Minibinder variants against an alanine--tRNA ligase

A lone tyrosine stood out among the aliphatic and polar side chains of a largely helical site on the target, alanine--tRNA ligase from Nitrososphaerota incertae sedis. All structures here were computed, so every effect on binding is a prediction rather than a measurement.

Target sequence: MLSKTGEDAKKKVKQIVKRTAESSAKSAIAQAKILGRVKLFITVEEELDDEYHIAVGEQAVNLDKSLIYCALIIKNGSIRIVAFSGIDAVNTKKAGDLVKDVAKILGGSGGGKDTFGQGGGKDMLKIKDALLAAEQFILGK

Starting binder, 73 residues: SKKEELVEFIKSLGPKDKKLLKQFFKQADKEMEKKGVLDENPFMELFEIVEKNPSDEIVDKFLDFLEKYFEEQ

A model of the two together, with the target as the first chain:
Amino acid sequence: MLSKTGEDAKKKVKQIVKRTAESSAKSAIAQAKILGRVKLFITVEEELDDEYHIAVGEQAVNLDKSLIYCALIIKNGSIRIVAFSGIDAVNTKKAGDLVKDVAKILGGSGGGKDTFGQGGGKDMLKIKDALLAAEQFILGK
Amino acid sequence: SKKEELVEFIKSLGPKDKKLLKQFFKQADKEMEKKGVLDENPFMELFEIVEKNPSDEIVDKFLDFLEKYFEEQ
């Protein structure tokens, strides 16, 4: 009886969201590059939206407090930047500062808090440069 | 009913929550495709149909894909 109710269907929809978010967060942590005392996950996103990466990034830095999560989201010929710094990574690089630095390379601007930043740019030709520079910014270069 | 409750749940979502749910369904479709379980992107396609013009057949198909997803996890 309970397994055949509409609450079962609603629970399964919510469970897909939860499992997918956890899976994506764990994958980001597993793919993250170790940079001294912190880890960096940085990605170029062509399909999923900034709202997705905000949800996943927040969960990822809560699961791994040494993680810095950064997504460059390409949409309609421009780039949005979303970043999180885990609480143990903030002293190495604040999320708002990382976004500001990366956005400048992309011909734009950004900022934010210690743990969360947003920004954007339009220089599609500089995306690879921005990915490489993000590591340098975190290492203090 | 199970069908009516699902449709009402989807209709009750605000625009931001609907967008976010769709994004997670896109990712779930990718996971199922990588496992070789699905040839198409059924969660995203069926969600859009259920959102706009639900029928018993479409809702049943969506529920069947939900069951398949959890069997493959």
């Amino acid at each position: 009886m309970l397994s055949k109710t509409g609450e079962d269907a609603k629970k399964k929809v919510k469970q897909i969201v939860k499992r997918t978010a956890e899976s994506s967060a764990k994958s980001a942590i597993a793919q993250a590059k170790i940079l001294g005392r912190v880890k960096l996950f940085i990605t170029v996103e062509e399909e999923l939206d900034d709202e997705y990466h905000i949800a996943v990034g927040e969960q990822a830095v809560n699961l791994d407090k040494s993680l810095i999560y950064c997504a460059l989201i390409i949409k309609n010929g421009s780039i949005r930047i979303v970043a999180f710094s885990g609480i143990d990574a903030v002293n190495t690089k604040k999320a708002g500062d990382l976004v500001k630095d990366v956005a400048k390379i992309l011909g734009g601007s950004g900022g934010g808090k210690d743990t969360f930043g947003q920004g954007g740019g339009k220089d599609m030709l500089k995306i690879k440069d921005a990915l490489l520079a993000a590591e340098q910014f975190i290492l203090g270069k | 009913s199970k069908k009516e409750e699902l449709v009402e749940f989807i209709k009750s979502l605000g625009p931001k929550d609907k967008k976010l749910l769709k994004q997670f369904f896109k990712q779930a479709d990718k996971e199922m495709e990588k496992k070789g379980v699905l040839d198409e992107n059924p969660f995203m396609e069926l969600f859009e149909i259920v959102e706009k013009n639900p029928s018993d057949e479409i809702v049943d198909k969506f529920l069947d894909f939900l069951e398949k997803y959890f069997e493959e996890q």

That tyrosine, target Tyr52, formed a hydrophobic patch with Val17, Thr20, Ala21 and Ala55, and the binder's second helix lay across it. The binder's first and fourth helices met the adjoining stretch around target Ala9, Val13 and Ile16. Each variant was made from the working design, meaning the best one up to that point.

The first variant was F9E+F25I. Binder Phe9, in the first helix, had rested on target Lys10 and Val13, and Phe25, in the second, on Val13 and Ile16. The variant was a poorer predicted binder and could not be placed reliably on the target. Putting a charge beside a valine while removing both rings probably cost nonpolar packing.

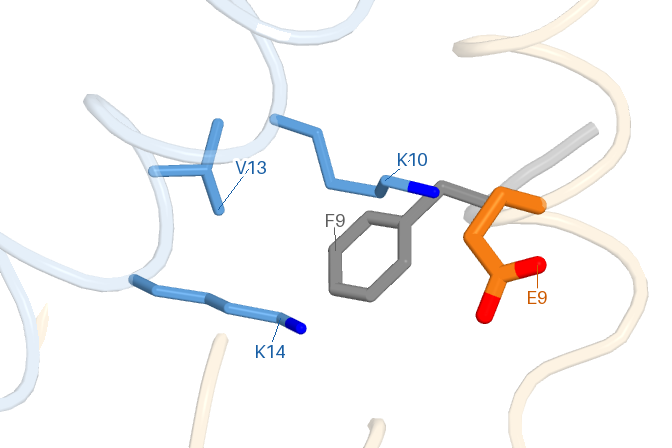
F9E overlaid on the earlier pose, with the old side chain gray, the new one orange, and target Lys10, Val13 and Lys14 blue. The close-ups each come from a single predicted structure, whose polar contacts are dashed; the text follows the consensus of the predictions, so the two can differ.

In E5I+F24D, binder Glu5 had touched target Gly6, while Phe24 had sat among target Val17, Thr20, Ala21, Tyr52, Ala55 and Val56. The modelled interface deteriorated, leaving no dependable pose. A likely cause was the cost of stripping water from a short, charged aspartate in so hydrophobic a patch.

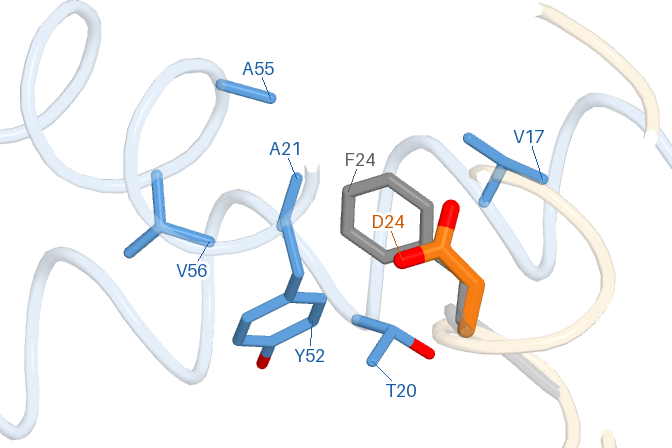
F24D overlaid on the earlier pose, among target Val17, Thr20, Ala21, Tyr52, Ala55 and Val56.

K16V+F24L put leucine in that same patch and replaced binder Lys16, which had leaned on target Glu51. This pair underperformed in silico, and its placement was uncertain. Hydrophobicity alone may not have replaced the reach and flat face of phenylalanine, although losing the lysine could also have mattered.

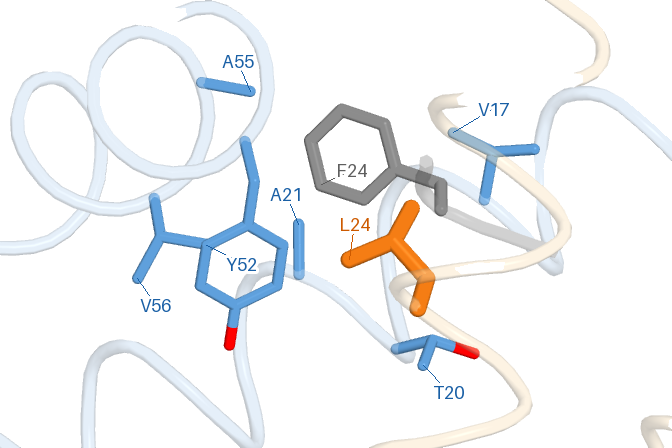
F24L with target Val17, Thr20, Ala21, Tyr52, Ala55 and Val56.

Next came S1M+F25N+F70Y. Binder Ser1 had no lasting contact, Phe25 had covered target Val13 and Ile16, and Phe70, in the fourth helix, had lain along target Lys12, Gln15, Ile16 and Arg19. The variant was predicted to bind more weakly. No trustworthy pose emerged, but the added polar groups plausibly suited target Ile16 poorly.

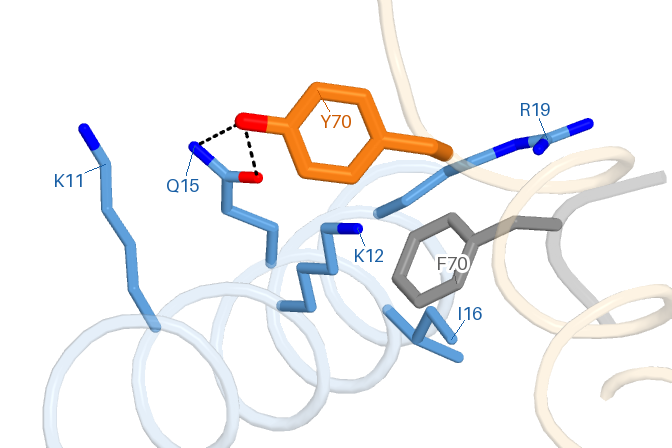
F70Y beside target Lys12, Gln15, Ile16 and Arg19.

F25E+Q27L+F62R+Y69W again replaced binder Phe25, along with Gln27, which had met target Thr20 and Tyr52, and Phe62 and Tyr69, which had met target Val13 and Ile16 respectively. A weaker binder was expected. With the complex poorly defined, the likeliest explanation was that charged side chains had replaced rings facing nonpolar surface.

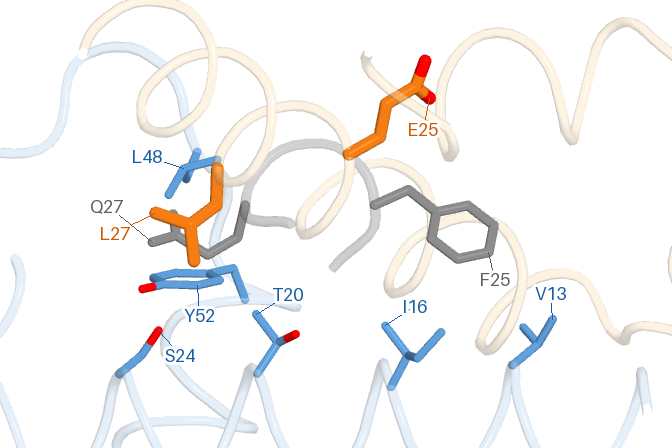
Q27L and F25E near target Val13, Ile16, Thr20 and Tyr52.

E5K+F9M altered the binder's first helix, where Glu5 had touched target Gly6 and Phe9 had touched Lys10 and Val13. It underperformed in silico and gave no reliable placement. Flexible methionine may have been an inadequate stand-in for a rigid ring, though its effect could not be separated from the charge reversal.

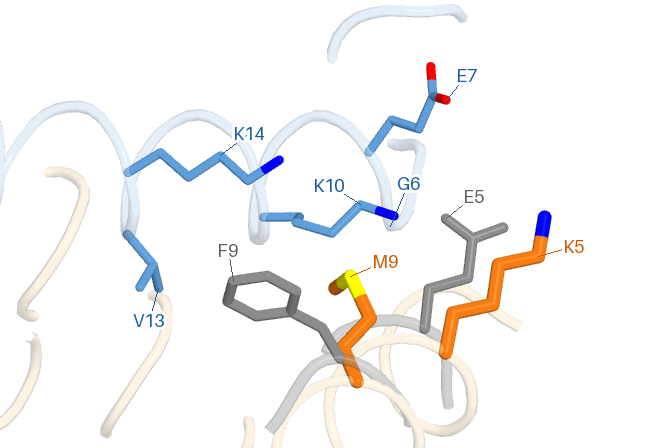
F9M and E5K overlaid on the earlier pose, near target Gly6, Glu7, Lys10 and Val13.

S1L+E5K+F25M+A28V revisited the binder's free Ser1, Glu5 by target Gly6, and Phe25 by target Val13 and Ile16. It also enlarged Ala28, which had grazed target Ile16 and Thr20. The result was a poorer predicted binder with an unresolved pose. Isoleucine, asparagine, glutamate and methionine had now all accompanied losses at binder position 25, suggesting that the ring mattered, but none had been tried alone.

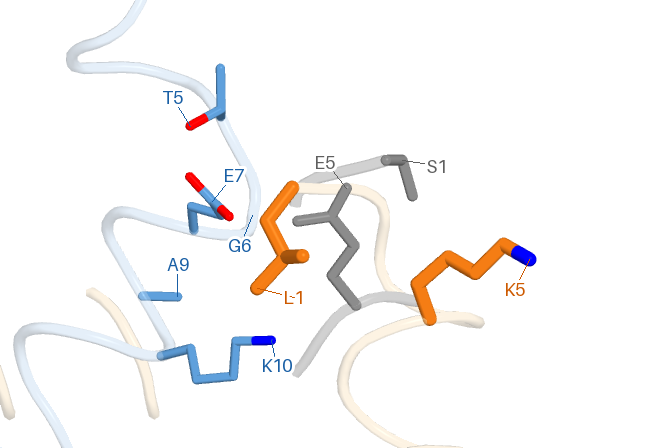
E5K and S1L overlaid on the earlier pose, near target Thr5, Gly6, Glu7, Ala9 and Lys10.

K2A+L6I+F9Y ran along the binder's first helix. Lys2 had rested on target Thr5, Leu6 had only brushed Ala9 and Val13, and Phe9 had covered Lys10 and Val13. The modelled interface improved, and this variant became the working design. Binder Ala2 kept the contact with target Thr5, Ile6 settled against Ala9 and Lys10, and Tyr9 stayed on Lys10. Elsewhere, binder Lys16 gained a salt bridge to target Glu51, although Glu5 came near the similarly charged target Glu7. Branched isoleucine may have fitted the target helix more closely, while tyrosine preserved the ring that glutamate and methionine had lacked.

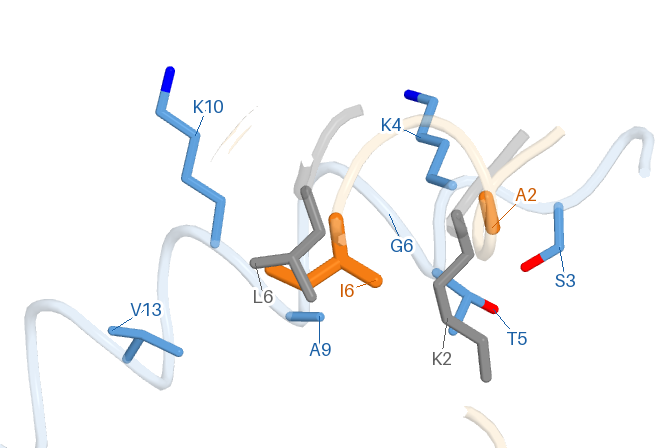
K2A and L6I facing target Thr5, Gly6, Ala9, Lys10 and Val13.

S1I+L21R changed binder Ser1, which by then touched target Met1, and Leu21, which had sat against target Val13. The variant was predicted to bind far more weakly, with no credible pose. Arginine probably brought too much length and charge to a hydrophobic part of the interface.

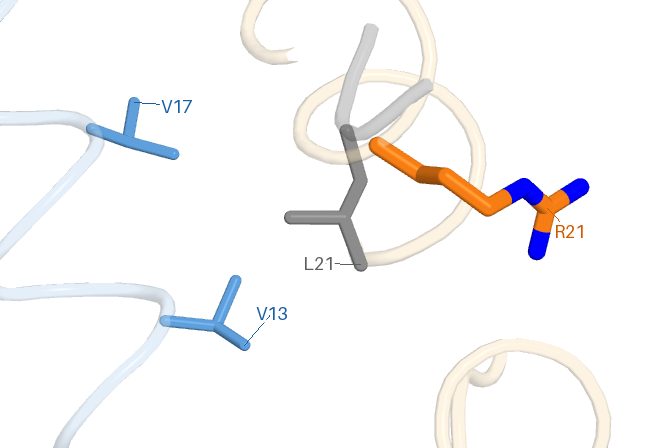
L21R next to target Val13 and Val17.

K16Q+K19G+Q23Y+F43Y mostly concerned the binder's second helix. Lys16 had formed a salt bridge with target Glu51, and Lys19 another with target Asp49 while lying near the positive Lys75. Binder Gln23 had touched target Leu48 and hydrogen-bonded to the Asp49 backbone, and Phe43, in the third helix, had touched target Ile16. The variant outperformed the working design in silico by a wide margin and replaced it.

The binder shifted on the target. Its Tyr23 lay against target Thr20, Leu48 and Tyr52, Gln16 reached Ala55, Gly19 skimmed Tyr52, and Tyr43 had no persistent contact. Binder Pro15 met target Glu51, and Asp17 and Leu20 met target Val17, while Phe24 left Val17 and Thr20. A new ring beside target Tyr52, with glycine making room, may have outweighed the lost salt bridges, but no swap was isolated.

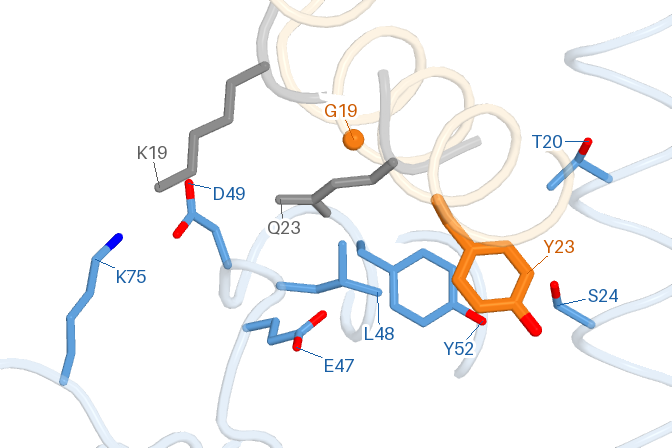
Q23Y and K19G with target Thr20, Leu48, Asp49, Tyr52 and Lys75.

K11Q+M44L involved binder residues in the first and third helices, neither in regular contact with the target. It was a better predicted binder and was carried forward. The new side chains also stayed off the target, but binder Ile10 gained target Val13, and Leu21 gained Val13 and Ile16. Binder Leu20 left target Val17, and Lys22 lost a salt bridge to target Asp49. A small repacking within the binder may have been responsible.

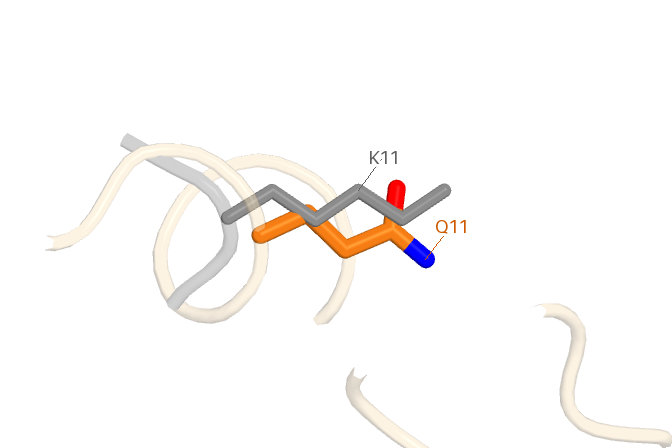
K11Q, with no target residue near enough to draw.

In L20E+L63H+E67D, binder Leu20 had occupied the patch of target Thr20, Ala21, Tyr52 and Ala55. Leu63 had grazed target Ala9, and Glu67 had formed a salt bridge with target Lys12. The modelled interface deteriorated sharply, and no pose was dependable. Burying glutamate in the patch was the probable main cost, echoing the earlier aspartate at binder position 24.

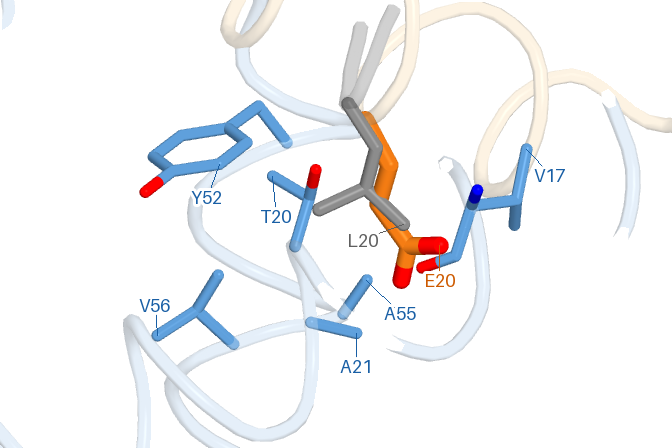
L20E among target Val17, Thr20, Ala21, Tyr52 and Ala55.

G14S+K68E changed a loop glycine and a fourth-helix lysine of the binder, both without steady target partners. The variant was expected to be a weaker binder. Neither new residue engaged the target, while binder Leu21 lost target Ile16 and Leu20 regained target Val17. These contacts did not clearly explain the result.

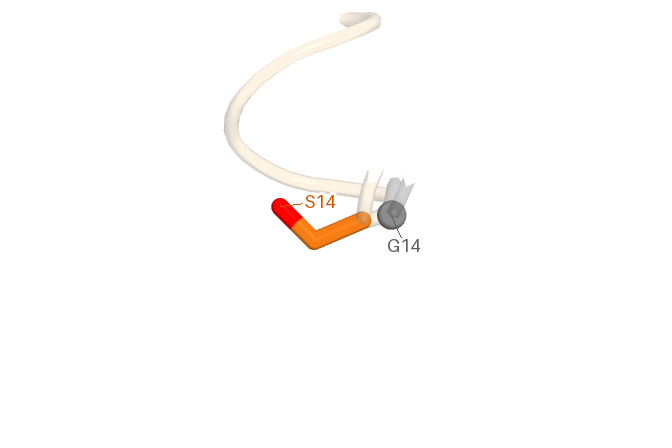
G14S, with no target residue within drawing range.

A2G+I6R+L20A replaced binder Ala2, on target Thr5, Ile6, on target Ala9 and Lys10, and Leu20, in the target's Tyr52 patch. Predicted binding was far weaker, and the binder's position was undetermined. Alanine presumably left the patch underfilled, although a long, charged arginine facing target Lys10 could have contributed.

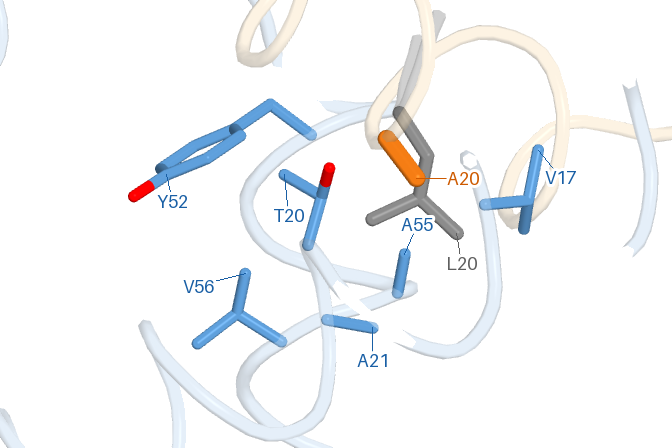
L20A facing target Val17, Thr20, Ala21, Tyr52 and Ala55.

Y43F+I49E altered third-helix binder residues that had no sustained target contact. Predicted binding was essentially unchanged, and the working design was kept. Both positions remained off the interface, while binder Glu5 picked up target Gly6. The hydroxyl of binder Tyr43 therefore seemed unlikely to have driven the earlier large gain.

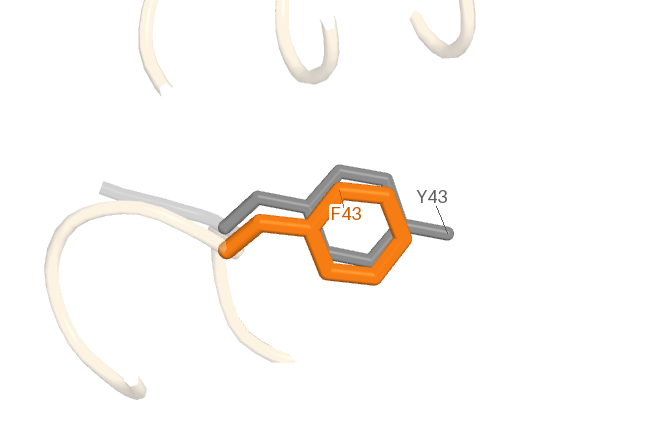
Y43F, with no target residue close enough to show.

D39P+E51D changed the binder's Asp39, in a loop, and its own Glu51, in the third helix, neither of which had a stable target contact. This variant was predicted to bind more tightly and became the working design. The contacts stayed the same and offered no explanation, though proline might have stiffened the loop.

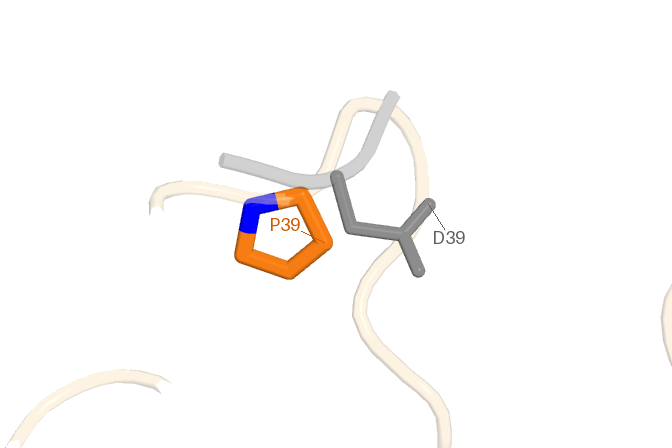
D39P, with no target residue near enough to appear.

In L13F+Y23F, the binder's loop residue Leu13 had brushed target Val13, and Tyr23 had lain on target Thr20, Leu48 and Tyr52. The pair gave a much poorer predicted binder. Phe23 kept the same partners and Phe13 pressed on target Val13 and Lys14, but binder Tyr9 lost Val13 and Leu21 lost Ile16. The bulkier loop residue may have displaced its neighbours, or the missing hydroxyl may have mattered in a way the contacts did not show.

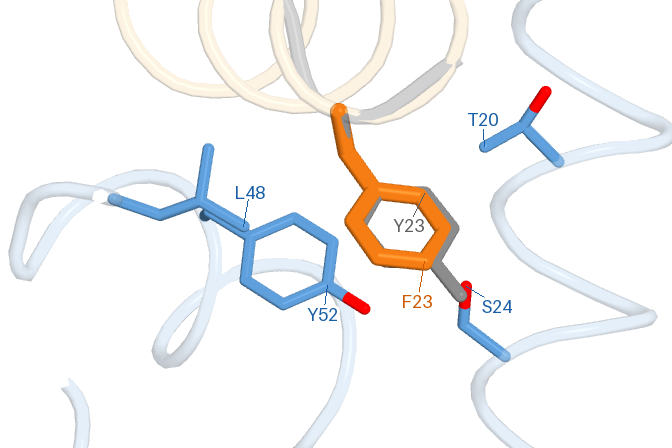
Y23F beside target Thr20, Ser24, Leu48 and Tyr52.

L13T+L66Q replaced binder Leu13, at the edge of target Val13, and Leu66, which had reached target Ala9 and Val13 from the fourth helix. It underperformed heavily in silico. Thr13 held no steady contact, Gln66 turned to target Lys12, and binder Ile10 lost Val13. The more polar side chains probably loosened the hydrophobic cluster around that valine. Since larger and smaller residues both accompanied losses at binder position 13, leucine's shape may also have counted.

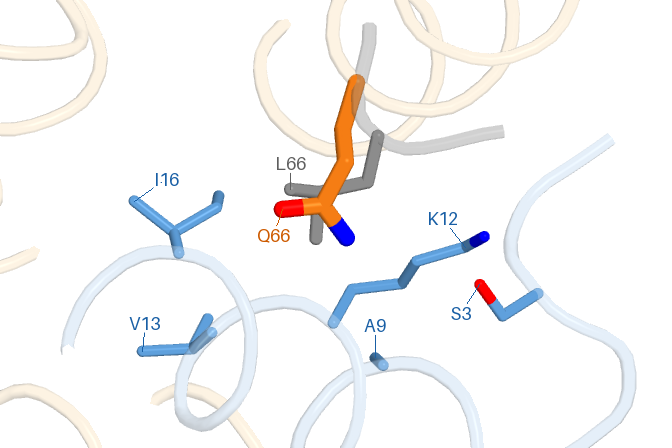
L66Q near target Ala9, Lys12, Val13 and Ile16.

D17M+F24I+K30L+F62I changed binder Asp17, on target Val17, and Phe24, by now on target Ile16. Binder Lys30 had no regular partner, and Phe62 had only skimmed target Val13. A far weaker binder was expected. Met17 kept target Val17, Ile24 touched Ile16 and Thr20, and Leu30 and Ile62 made no lasting contact. Binder Ile10, Gln16 and Leu20 lost target Val13, Glu51 and Thr20 respectively. Such scattered losses suggested that the phenylalanines had helped hold the binder's helices in position.

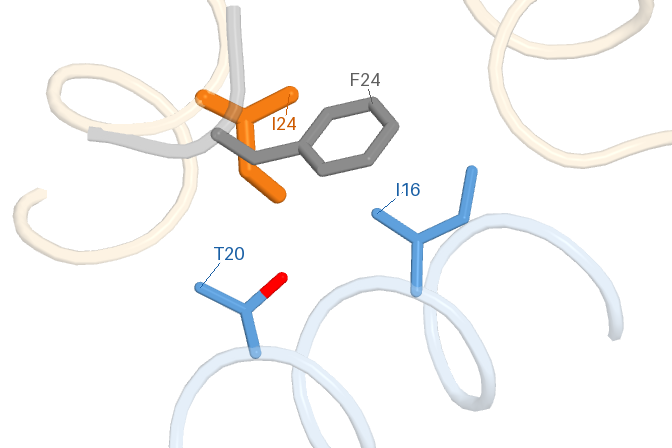
F24I against target Ile16 and Thr20.

The best design overall was the one that introduced D39P+E51D, on top of K2A+L6I+F9Y, K16Q+K19G+Q23Y+F43Y and K11Q+M44L. It was a far better predicted binder than the start, with a confidently modelled interface.

Final sequence: SAKEEIVEYIQSLGPQDKGLLKYFFKQADKEMEKKGVLPENPYLELFEIVDKNPSDEIVDKFLDFLEKYFEEQ

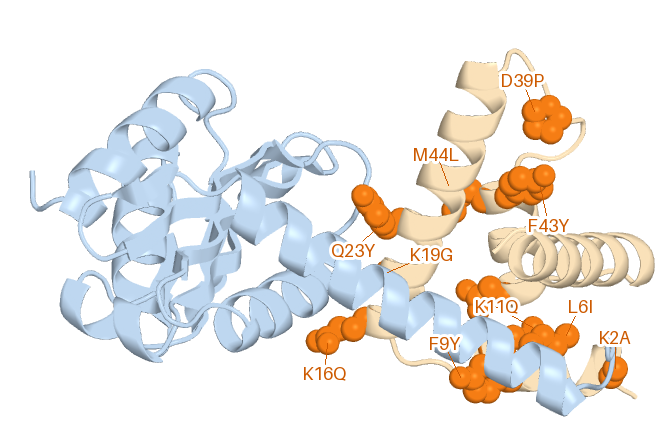
The final complex, with the target pale blue, the binder pale orange, and side chains that differ from the start as orange spheres.

The predictions favored hydrophobic cover over two adjoining areas of the target. Around target Tyr52, they favored leucine at binder position 20 to fill the patch and tyrosine at 23 to reach target Thr20 and Leu48, accompanied by glycine at 19 and glutamine at 16. Along target Ala9, Lys10, Val13 and Ile16, they favored aliphatic side chains at binder positions 6, 10, 21 and 66 and aromatic rings at 9, 24 and 70, with binder Leu13, Phe25 and Phe62 retained as possible supports. A salt bridge fitted at the rim, between binder Lys26 and target Glu47, while others were lost as the models improved.

Because swaps always came in groups, each positional preference remained an inference. On the whole, the predictions argued against charged or polar side chains at binder positions 6, 20, 21 and 66, against shrinking the residue that filled the target's Tyr52 patch, and against trading the rings at binder positions 9, 24 and 25 for nonaromatic side chains, even hydrophobic ones.